# Mutating a minibinder against a DUF5615 domain-containing protein

The target was a DUF5615 domain-containing protein from Solibacteraceae.

Target sequence: MRRVLIDECINPRLAALLRLSMPDFSVETVRELGWTGEKDHVLVYRIRGRFEVFLTIDKGFEFEHDIENLPFGIVVLKTLNNQMSSYERLLADLVQQIECVCPGLVVHVTDPKC

Starting binder sequence: QREDRIIAVIAEFGDDFEDDEDLREIVRKVRSFEEDGEVSAAEVIRVFMELLAESEEGDEDRRSFLRLVLWILLREKDFSEAYEEMMRQ

Predicted structure:
């Protein structure tokens, strides 16, 4: 079972849609785990060996770490806003990238209207 | 199961959706499809399509929700096959 961690800045609406879209995945959020506000290096330490994918909006995350040596993949999301129509444009690509991203890789999912 | 996840999505989009009887009917239909087979995949899809056809222009968030959940259901073989058959008429 592929395990996905969703960063605290991702809207709960999108997290719920991802859970609906990926019933065979374990989808958890930083907020649900009580990890809100943790420094990036602490978060990386906690993700290791527990999650295969980390979903974030933080573009800086990939520049602050040696990404290629991490045992999980990173998906960086950029949405126009948090409305349902924005999620309609993005969800198919977002799900595909979460399903396919490999350890040490960073992929970007960006709203075409950005 | 799937119906529980649909309820969770509805809850995240606010009280307007939580009290929506048509959306509650969708959840009941999905449950009946999953648990006892008394409701076909085509019948579930038809409910979505009817609600979309009845939606007023001012219900953009609700219409987007309906389309998105339908799209998610269509990822499953039972629903995709039923949808394709319905479109062939």
């Amino acid at each position: 079972m592929r395990r996905v961690l969703i960063d605290e800045c991702i809207n709960p609406r999108l997290a719920a849609l991802l859970r609906l879209s990926m019933p065979d995945f374990s989808v958890e959020t930083v907020r649900e785990l009580g990890w809100t506000g943790e420094k990036d290096h602490v978060l990386v330490y906690r993700i290791r060996g527990r999650f295969e994918v980390f979903l974030t909006i933080d573009k800086g995350f990939e520049f602050e770490h040696d990404i290629e040596n991490l045992p999980f993949g990173i998906v960086v999301l950029k949405t126009l806003n948090n409305q349902m129509s924005s999620y309609e444009r993005l969800l198919a690509d977002l799900v595909q990238q979460i399903e396919c991203v490999c350890p040490g890789l960073v992929v970007h999912v960006t709203d075409p209207k950005c | 199961q799937r119906e529980d996840r649909i309820i969770a999505v509805i809850a995240e989009f606010g009280d307007d959706f939580e009290d929506d009887e048509d959306l509650r009917e969708i959840v009941r239909k999905v449950r009946s499809f999953e648990e006892d087979g008394e409701v076909s995949a085509a019948e579930v899809i038809r409910v979505f399509m009817e609600l979309l056809a009845e939606s007023e222009e001012g219900d953009e968030d609700r219409r987007s929700f309906l389309r998105l959940v339908l799209w998610i259901l269509l990822r499953e073989k039972d629903f995709s096959e039923a949808y394709e058959e319905m479109m062939r008429q």

All structures and outcomes here were computed rather than measured, with each predicted complex judged at its binding interface.

## Helices 1 and 4 of the binder

The first mutant changed binder arginine 5 to valine and serine 64 to histidine, and was far inferior by the score to the starting design, which remained the template. In helix 1, Arg5 had lain against target Arg19, Leu20 and Pro23 and hydrogen-bonded to the Arg19 backbone. In helix 4, Ser64 had touched target Met84 and hydrogen-bonded to Glu88. No reliable complex emerged, perhaps because valine lacked arginine's reach or histidine crowded its site.

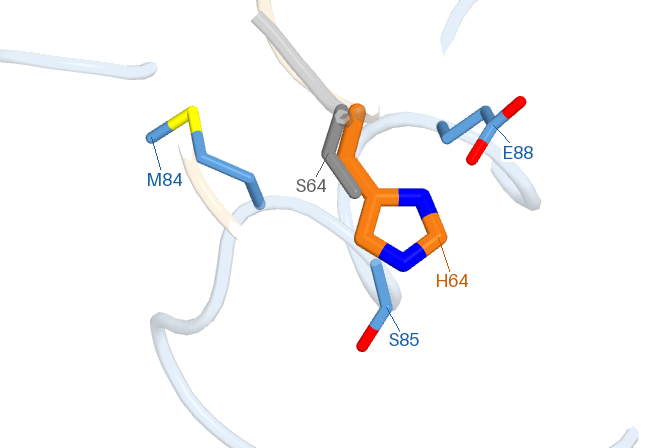
Serine 64 to histidine near target Met84, Ser85 and Glu88, with the old side chain gray, the new one orange and target residues blue. These views use one predicted model apiece and draw its polar contacts as dashes; some don't hold up in repeat predictions, and the text doesn't count them.

Changing arginine 5 to glycine, serine 64 to arginine and arginine 75 to threonine greatly reduced predicted binding, leaving the binder's placement uncertain. Glycine had no side chain to replace Arg5's contacts and tends to destabilize helices. Threonine could not reproduce the salt bridge from Arg75, in helix 4, to target Glu99, while position 64 again gained bulk.

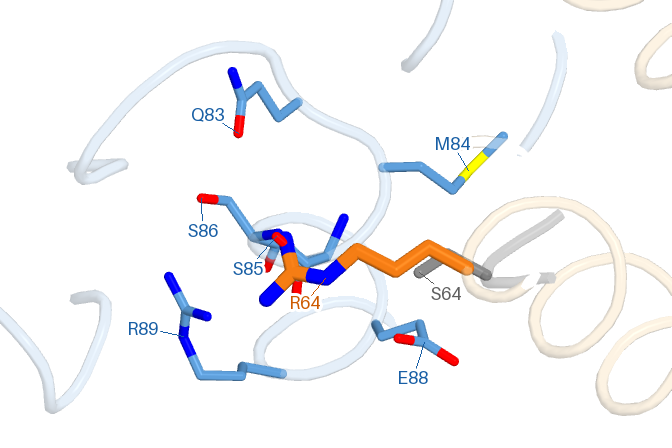
Serine 64 to arginine, overlaid on the template's pose, near target Met84, Ser85, Glu88 and Arg89.

The calculation strongly disfavored valine 9 to aspartate with phenylalanine 13 to valine. Both sat in helix 1, where Val9 had contacted target Ala16, Leu17 and Leu20, and Phe13 had reached target Arg13, Leu17, Met84 and Tyr87. No dependable pose was found. Burying aspartate's charge against nonpolar side chains, away from water, was a plausible cause.

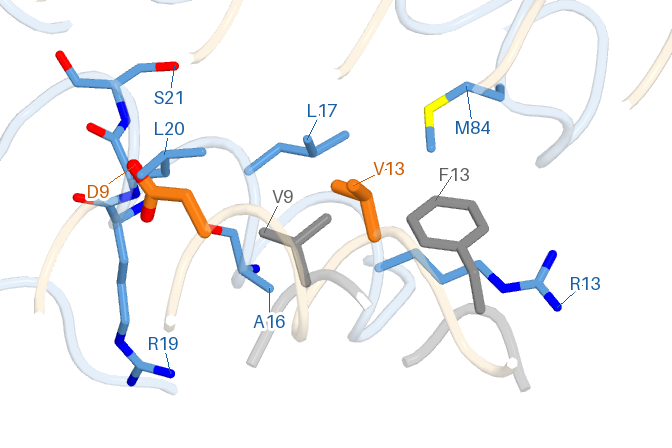
Valine 9 to aspartate and phenylalanine 13 to valine, overlaid on the template's pose, near target Ala16, Leu17, Leu20 and Met84.

Glutamate 12 to phenylalanine with arginine 67 to lysine was predicted to be damaging. In helix 1, Phe12 kept contact with target Pro12 and Arg13 and added Ala16, but the backbone hydrogen bond to Arg13 disappeared. In helix 4, Lys67 touched target Glu88 without the earlier salt bridge. Binder Asp16 gained a salt bridge to target Arg13, while binder Leu68 lost target Met84. The losses apparently outweighed the gains.

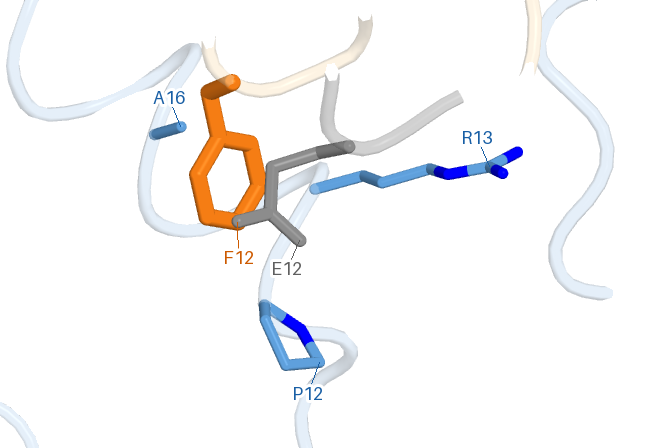
Glutamate 12 to phenylalanine beside target Pro12, Arg13 and Ala16, with the old binder overlaid on the new pose.

## The nonpolar surface around target Leu17, Leu20 and Leu91

Arginine 5 to valine, now paired with leucine 68 to glutamine, was expected to reduce affinity sharply. Leu68 had projected from helix 4 into the middle of the interface, among target Leu17, Met84, Tyr87, Glu88 and Leu91. A polar amide probably suited these largely nonpolar surroundings poorly, although the absence of Arg5 could also explain why no convincing complex formed.

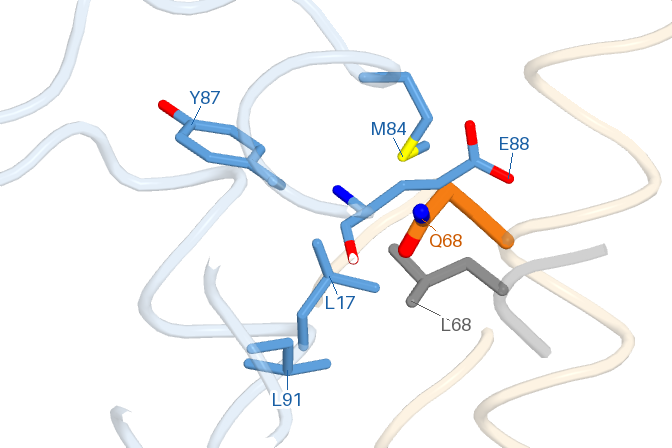
Leucine 68 to glutamine, overlaid on the template's pose, among target Leu17, Met84, Tyr87, Glu88 and Leu91.

Predicted binding fell steeply with phenylalanine 13 to lysine and tryptophan 71 to phenylalanine, and the model could not place the binder reliably. Trp71, in helix 4, had covered target Leu91 and Ala92, and its replacement was still aromatic. Lys13 seemed the harsher change, putting a positive charge where a ring had met target Leu17, Met84 and the positively charged Arg13.

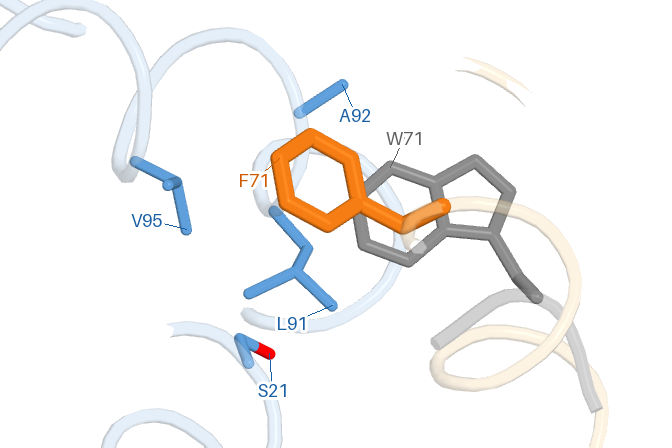
Tryptophan 71 to phenylalanine near target Ser21, Leu91, Ala92 and Val95.

A mutant combining isoleucine 6 to tyrosine, phenylalanine 65 to serine and valine 69 to isoleucine was heavily disfavored. Ile6, in helix 1, had rested on target Leu20. In helix 4, Val69 had only grazed that leucine, and Phe65 had contacted target Met84. With no trustworthy pose, crowding near Leu20 and lost nonpolar cover for Met84 both remained possible explanations.

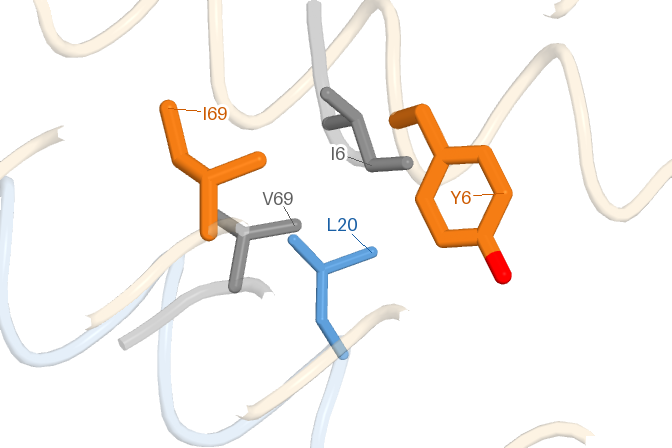
Isoleucine 6 to tyrosine and valine 69 to isoleucine beside target Leu20.

Isoleucine 72 to glutamate with glutamate 76 to arginine proved far inferior by the score and gave no credible complex. Ile72, in helix 4, had nestled against target Leu20, Ser21 and Leu91, whereas Glu76, in the following loop, scarcely reached target Pro23. A carboxylate between the two leucines was the likelier liability.

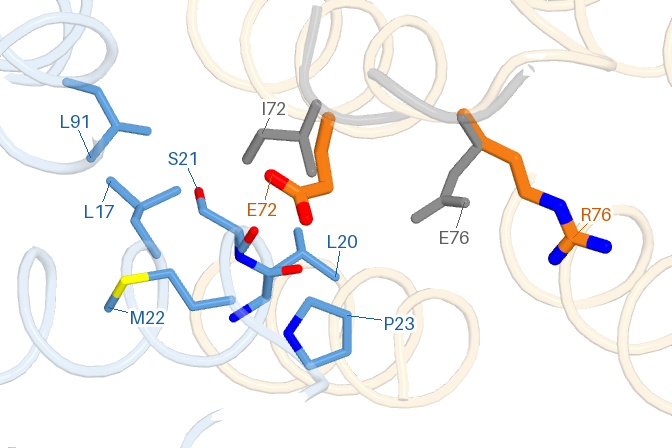
Isoleucine 72 to glutamate and glutamate 76 to arginine, overlaid on the template's pose, near target Leu20, Ser21, Pro23 and Leu91.

With phenylalanine 13 to valine and leucine 68 to isoleucine, predicted binding improved, and this mutant became the template. Val13 retained only target Met84, and Ile68 kept target Leu17, Tyr87 and Glu88. Binder Ile72 lost target Leu91. However, binder Asp16 formed a salt bridge with target Arg13, and binder Asp61 met target Met84 and hydrogen-bonded to its backbone. The compact, still nonpolar pair may have let the binder settle differently. Val13's presence here also pointed to Asp9 as the problem in their earlier pairing.

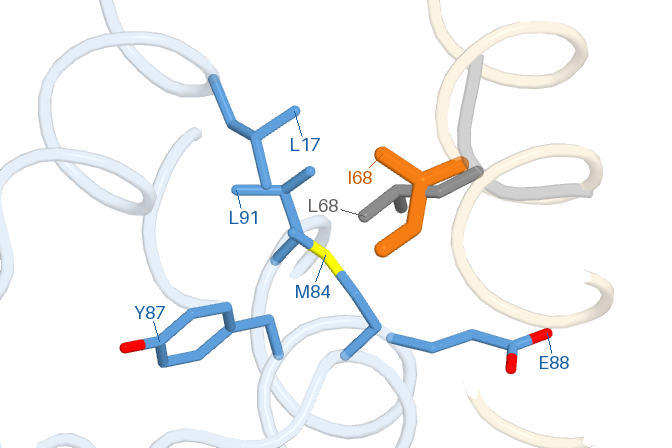
Leucine 68 to isoleucine among target Leu17, Met84, Tyr87, Glu88 and Leu91.

## The target stretch from Gln83 to Glu99

Aspartate 61 to glutamate with tryptophan 71 to phenylalanine was predicted to be advantageous, and both mutations entered the template. Glu61, in helix 4, kept the hydrogen bond to the target Met84 backbone, added bonds to the backbone and side chain of Ser85, and touched Gln83. Its extra methylene plausibly supplied the reach. Phe71 retained target Leu91 and Ala92 and added Val95. Elsewhere, binder Val13 gained target Leu17 and binder Arg75 gained target Ser21, while binder Ile6 left target Leu20. Neither mutation could be credited alone.

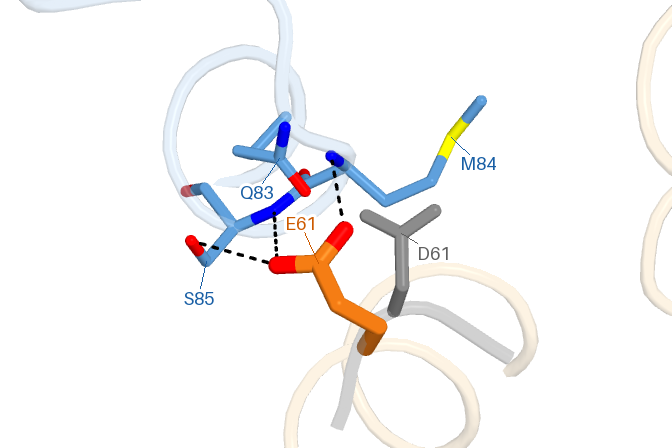
Aspartate 61 to glutamate beside target Gln83, Met84 and Ser85.

Aspartate 22 to glutamate, serine 64 to alanine and glutamate 76 to arginine together left predicted binding essentially unchanged, so the template was kept. Position 22, in helix 2, stayed out of the interface, and Arg76 merely brushed target Leu20. Ala64 preserved serine's contacts with target Met84, Ser85 and Glu88 but lacked the hydrogen bond to Glu88, suggesting that this bond was dispensable.

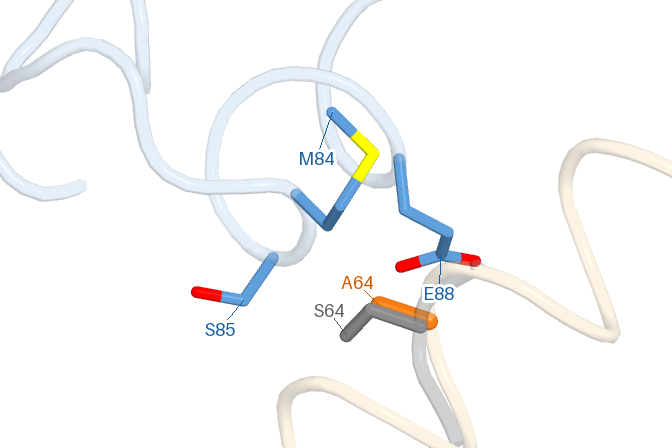
Serine 64 to alanine beside target Met84, Ser85 and Glu88.

Arginine 5 to tryptophan, aspartate 16 to glutamine and arginine 75 to leucine were predicted to be severely damaging, and no reliable pose remained. In the template, Arg5 hydrogen-bonded to the target Leu20 backbone, and Asp16, in a loop, paired with target Arg13. Arg75 bonded to both the target Ser21 backbone and Glu99. All the replacements were uncharged, so lost polar anchoring was a reasonable explanation.

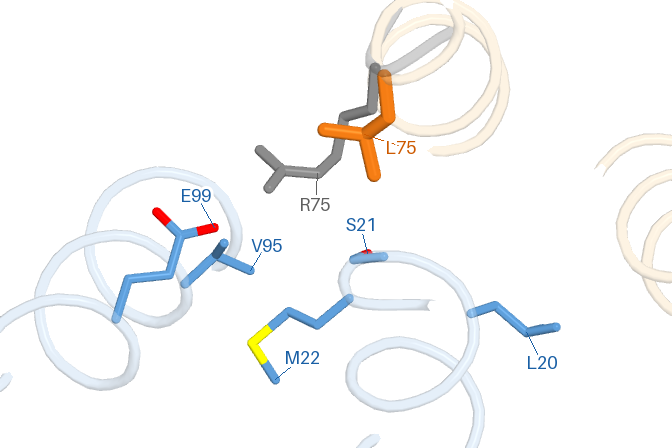
Arginine 75 to leucine, overlaid on the template's pose, near target Ser21, Val95 and Glu99.

The score fell far below the template's for serine 64 to leucine with isoleucine 68 to threonine. Leu64 touched target Ser85, Glu88 and Arg89, but lost Met84 and the hydrogen bond to Glu88. Thr68 kept only target Glu88, giving up Leu17, Met84 and Tyr87. Binder Glu61 also lost target Gln83 and Met84. Leucine may have wedged the helix away while the smaller, more polar threonine left the nonpolar center poorly filled.

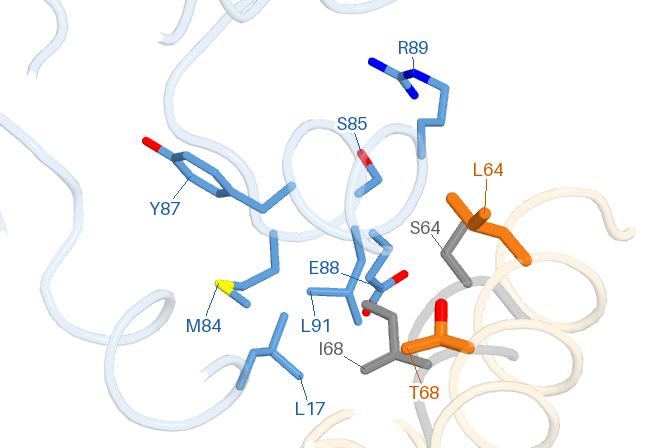
Serine 64 to leucine and isoleucine 68 to threonine near target Leu17, Met84, Ser85, Tyr87, Glu88 and Arg89.

Isoleucine 45 to methionine, serine 64 to alanine and arginine 67 to lysine were together expected to enhance affinity, and all were carried forward. Met45, in helix 3, had no lasting target contact. Ala64 again lay against target Met84, Ser85 and Glu88 without serine's hydrogen bond. Lys67 touched target Glu88, as had Arg67, whose salt bridge was already absent from the template. The contacts did not explain the gain.

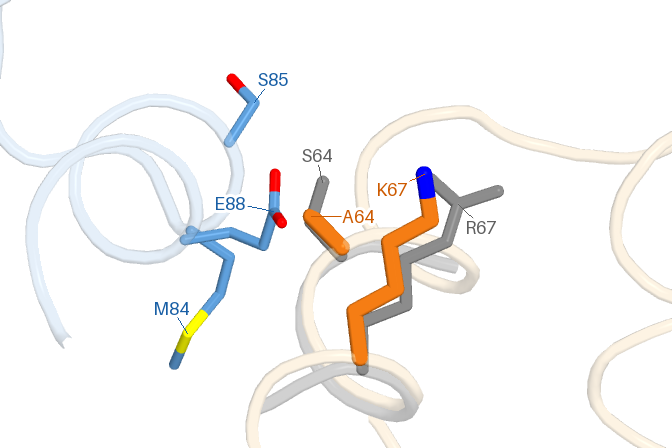
Serine 64 to alanine and arginine 67 to lysine beside target Met84, Ser85 and Glu88.

The calculation weighed heavily against glutamate 60 to glutamine, phenylalanine 65 to tryptophan and phenylalanine 71 to proline, finding no dependable complex. These helix 4 residues had contacted target Ser85, Met84 and the Leu91, Ala92 and Val95 patch, respectively. Proline was the chief suspect, since it removed the ring from that patch and lacks the backbone amide hydrogen that a helix needs.

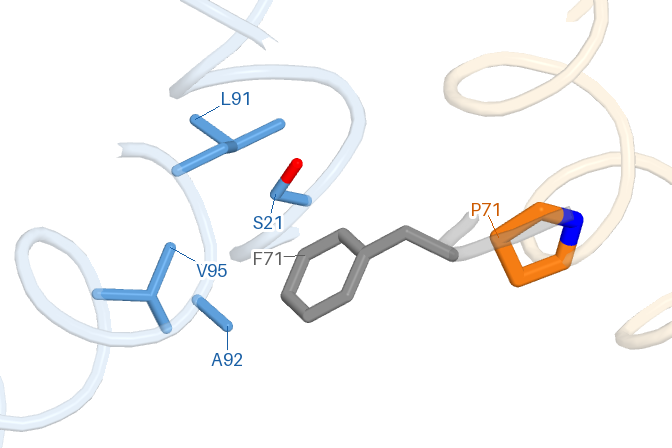
Phenylalanine 71 to proline near target Ser21, Leu91, Ala92 and Val95.

## The interface margins and outlying binder positions

Valine 13 to tyrosine with glutamate 60 to arginine reduced predicted binding. Despite its size, Tyr13 reached only the residues valine had, target Arg13, Leu17 and Met84. Arg60 had little hold on target Ser85, and binder Asp15 lost a salt bridge to target Arg13. The larger ring may have disturbed that edge without offering anything in return.

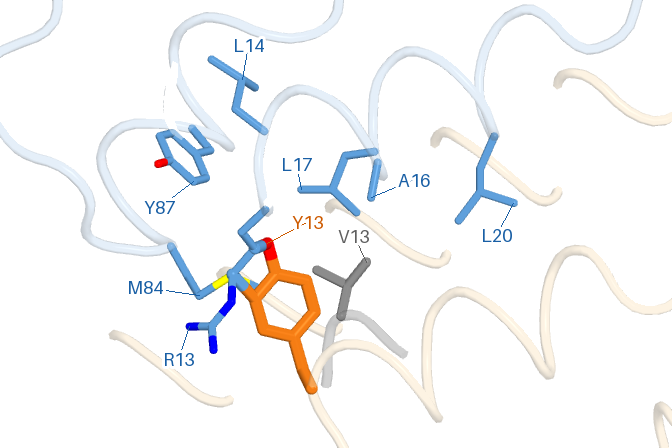
Valine 13 to tyrosine near target Arg13, Leu17, Met84 and Tyr87.

The mutant carrying glutamate 35 to aspartate and aspartate 78 to leucine was inferior by the score. Neither position, in helices 2 and 5 respectively, consistently touched the target before or after. Binder Phe17 gained target Met84 and binder Ile72 gained target Leu20, while binder Val13 lost target Arg13. These indirect shifts offered no clear explanation.

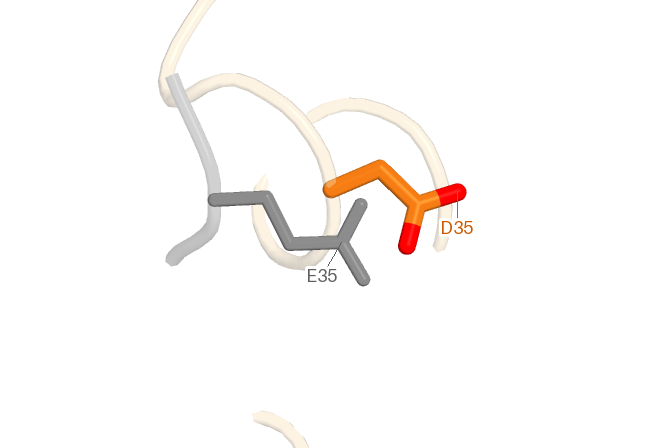
Glutamate 35 to aspartate, with no target residue close enough to be drawn.

Pairing valine 13 to tyrosine with glutamate 61 to lysine was expected to weaken affinity greatly, and left the pose unresolved. Glu61 had accepted hydrogen bonds at target Met84 and Ser85, a role that lysine's positively charged donor group could not fill. Because the other Tyr13 mutant had suffered less, this charge reversal probably deepened the loss.

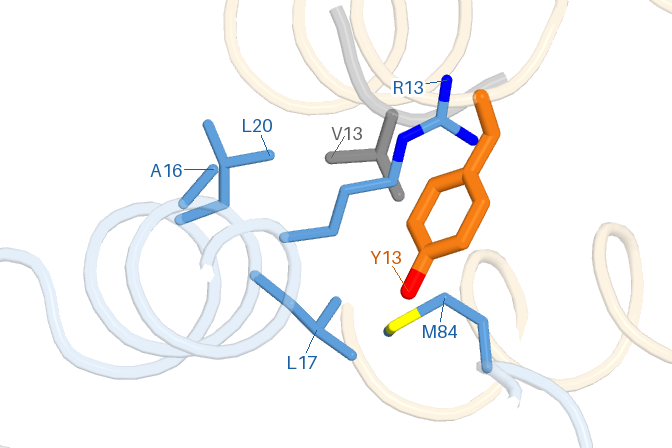
Valine 13 to tyrosine near target Arg13, Ala16, Leu17, Leu20 and Met84.

Arginine 5 to lysine, alanine 8 to aspartate and arginine 75 to asparagine were strongly disfavored, with no convincing complex. Arg5 had rested on target Leu20 and Pro23, and Ala8, also in helix 1, on Leu20. Although lysine preserved the positive charge, aspartate placed a carboxylate by that leucine, and the short, neutral asparagine could not form the salt bridge to target Glu99.

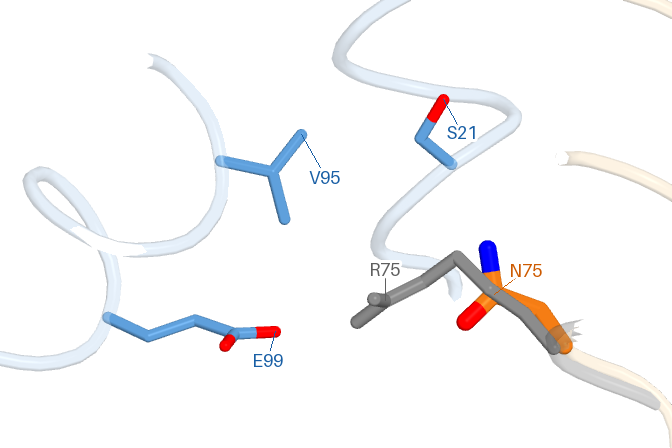
Arginine 75 to asparagine, overlaid on the template's pose, near target Ser21, Val95 and Glu99.

## The complete interface

The best design carried Val13, Met45, Glu61, Ala64, Lys67, Ile68 and Phe71. It was far superior to the start by the score, and its interface was predicted with confidence.

Final binder sequence: QREDRIIAVIAEVGDDFEDDEDLREIVRKVRSFEEDGEVSAAEVMRVFMELLAESEEGDEERRAFLKIVLFILLREKDFSEAYEEMMRQ

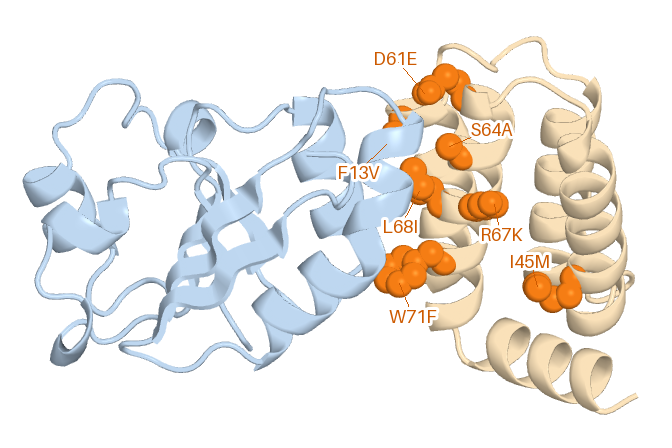
The final complex, with the target pale blue, the binder pale orange and the side chains that differed from the start as orange spheres.

The predictions favored a nonpolar center of modestly sized side chains. Binder Ala8 and Val9 covered target Leu20, and binder Val13 met target Leu17 and Met84. Binder Ile68 lay against target Leu17, Tyr87 and Leu91, binder Phe65 against target Met84, and binder Phe71 across target Leu91, Ala92 and Val95. Position 64 was best kept small, as alanine or serine.

Around this center, the calculation favored glutamate at binder position 61 for hydrogen bonds at target Met84 and Ser85, and aspartates at binder positions 15 and 16 facing target Arg13. It also favored keeping binder Arg5 over target Leu20 and Pro23, and binder Arg75 between target Ser21 and Glu99.

The predictions argued against charged or polar residues at binder positions 8, 9, 13, 68 and 72, bulk at 64, lysine at 61 and proline within helix 4. Because every mutant combined mutations, these preferences remained inferences about individual positions.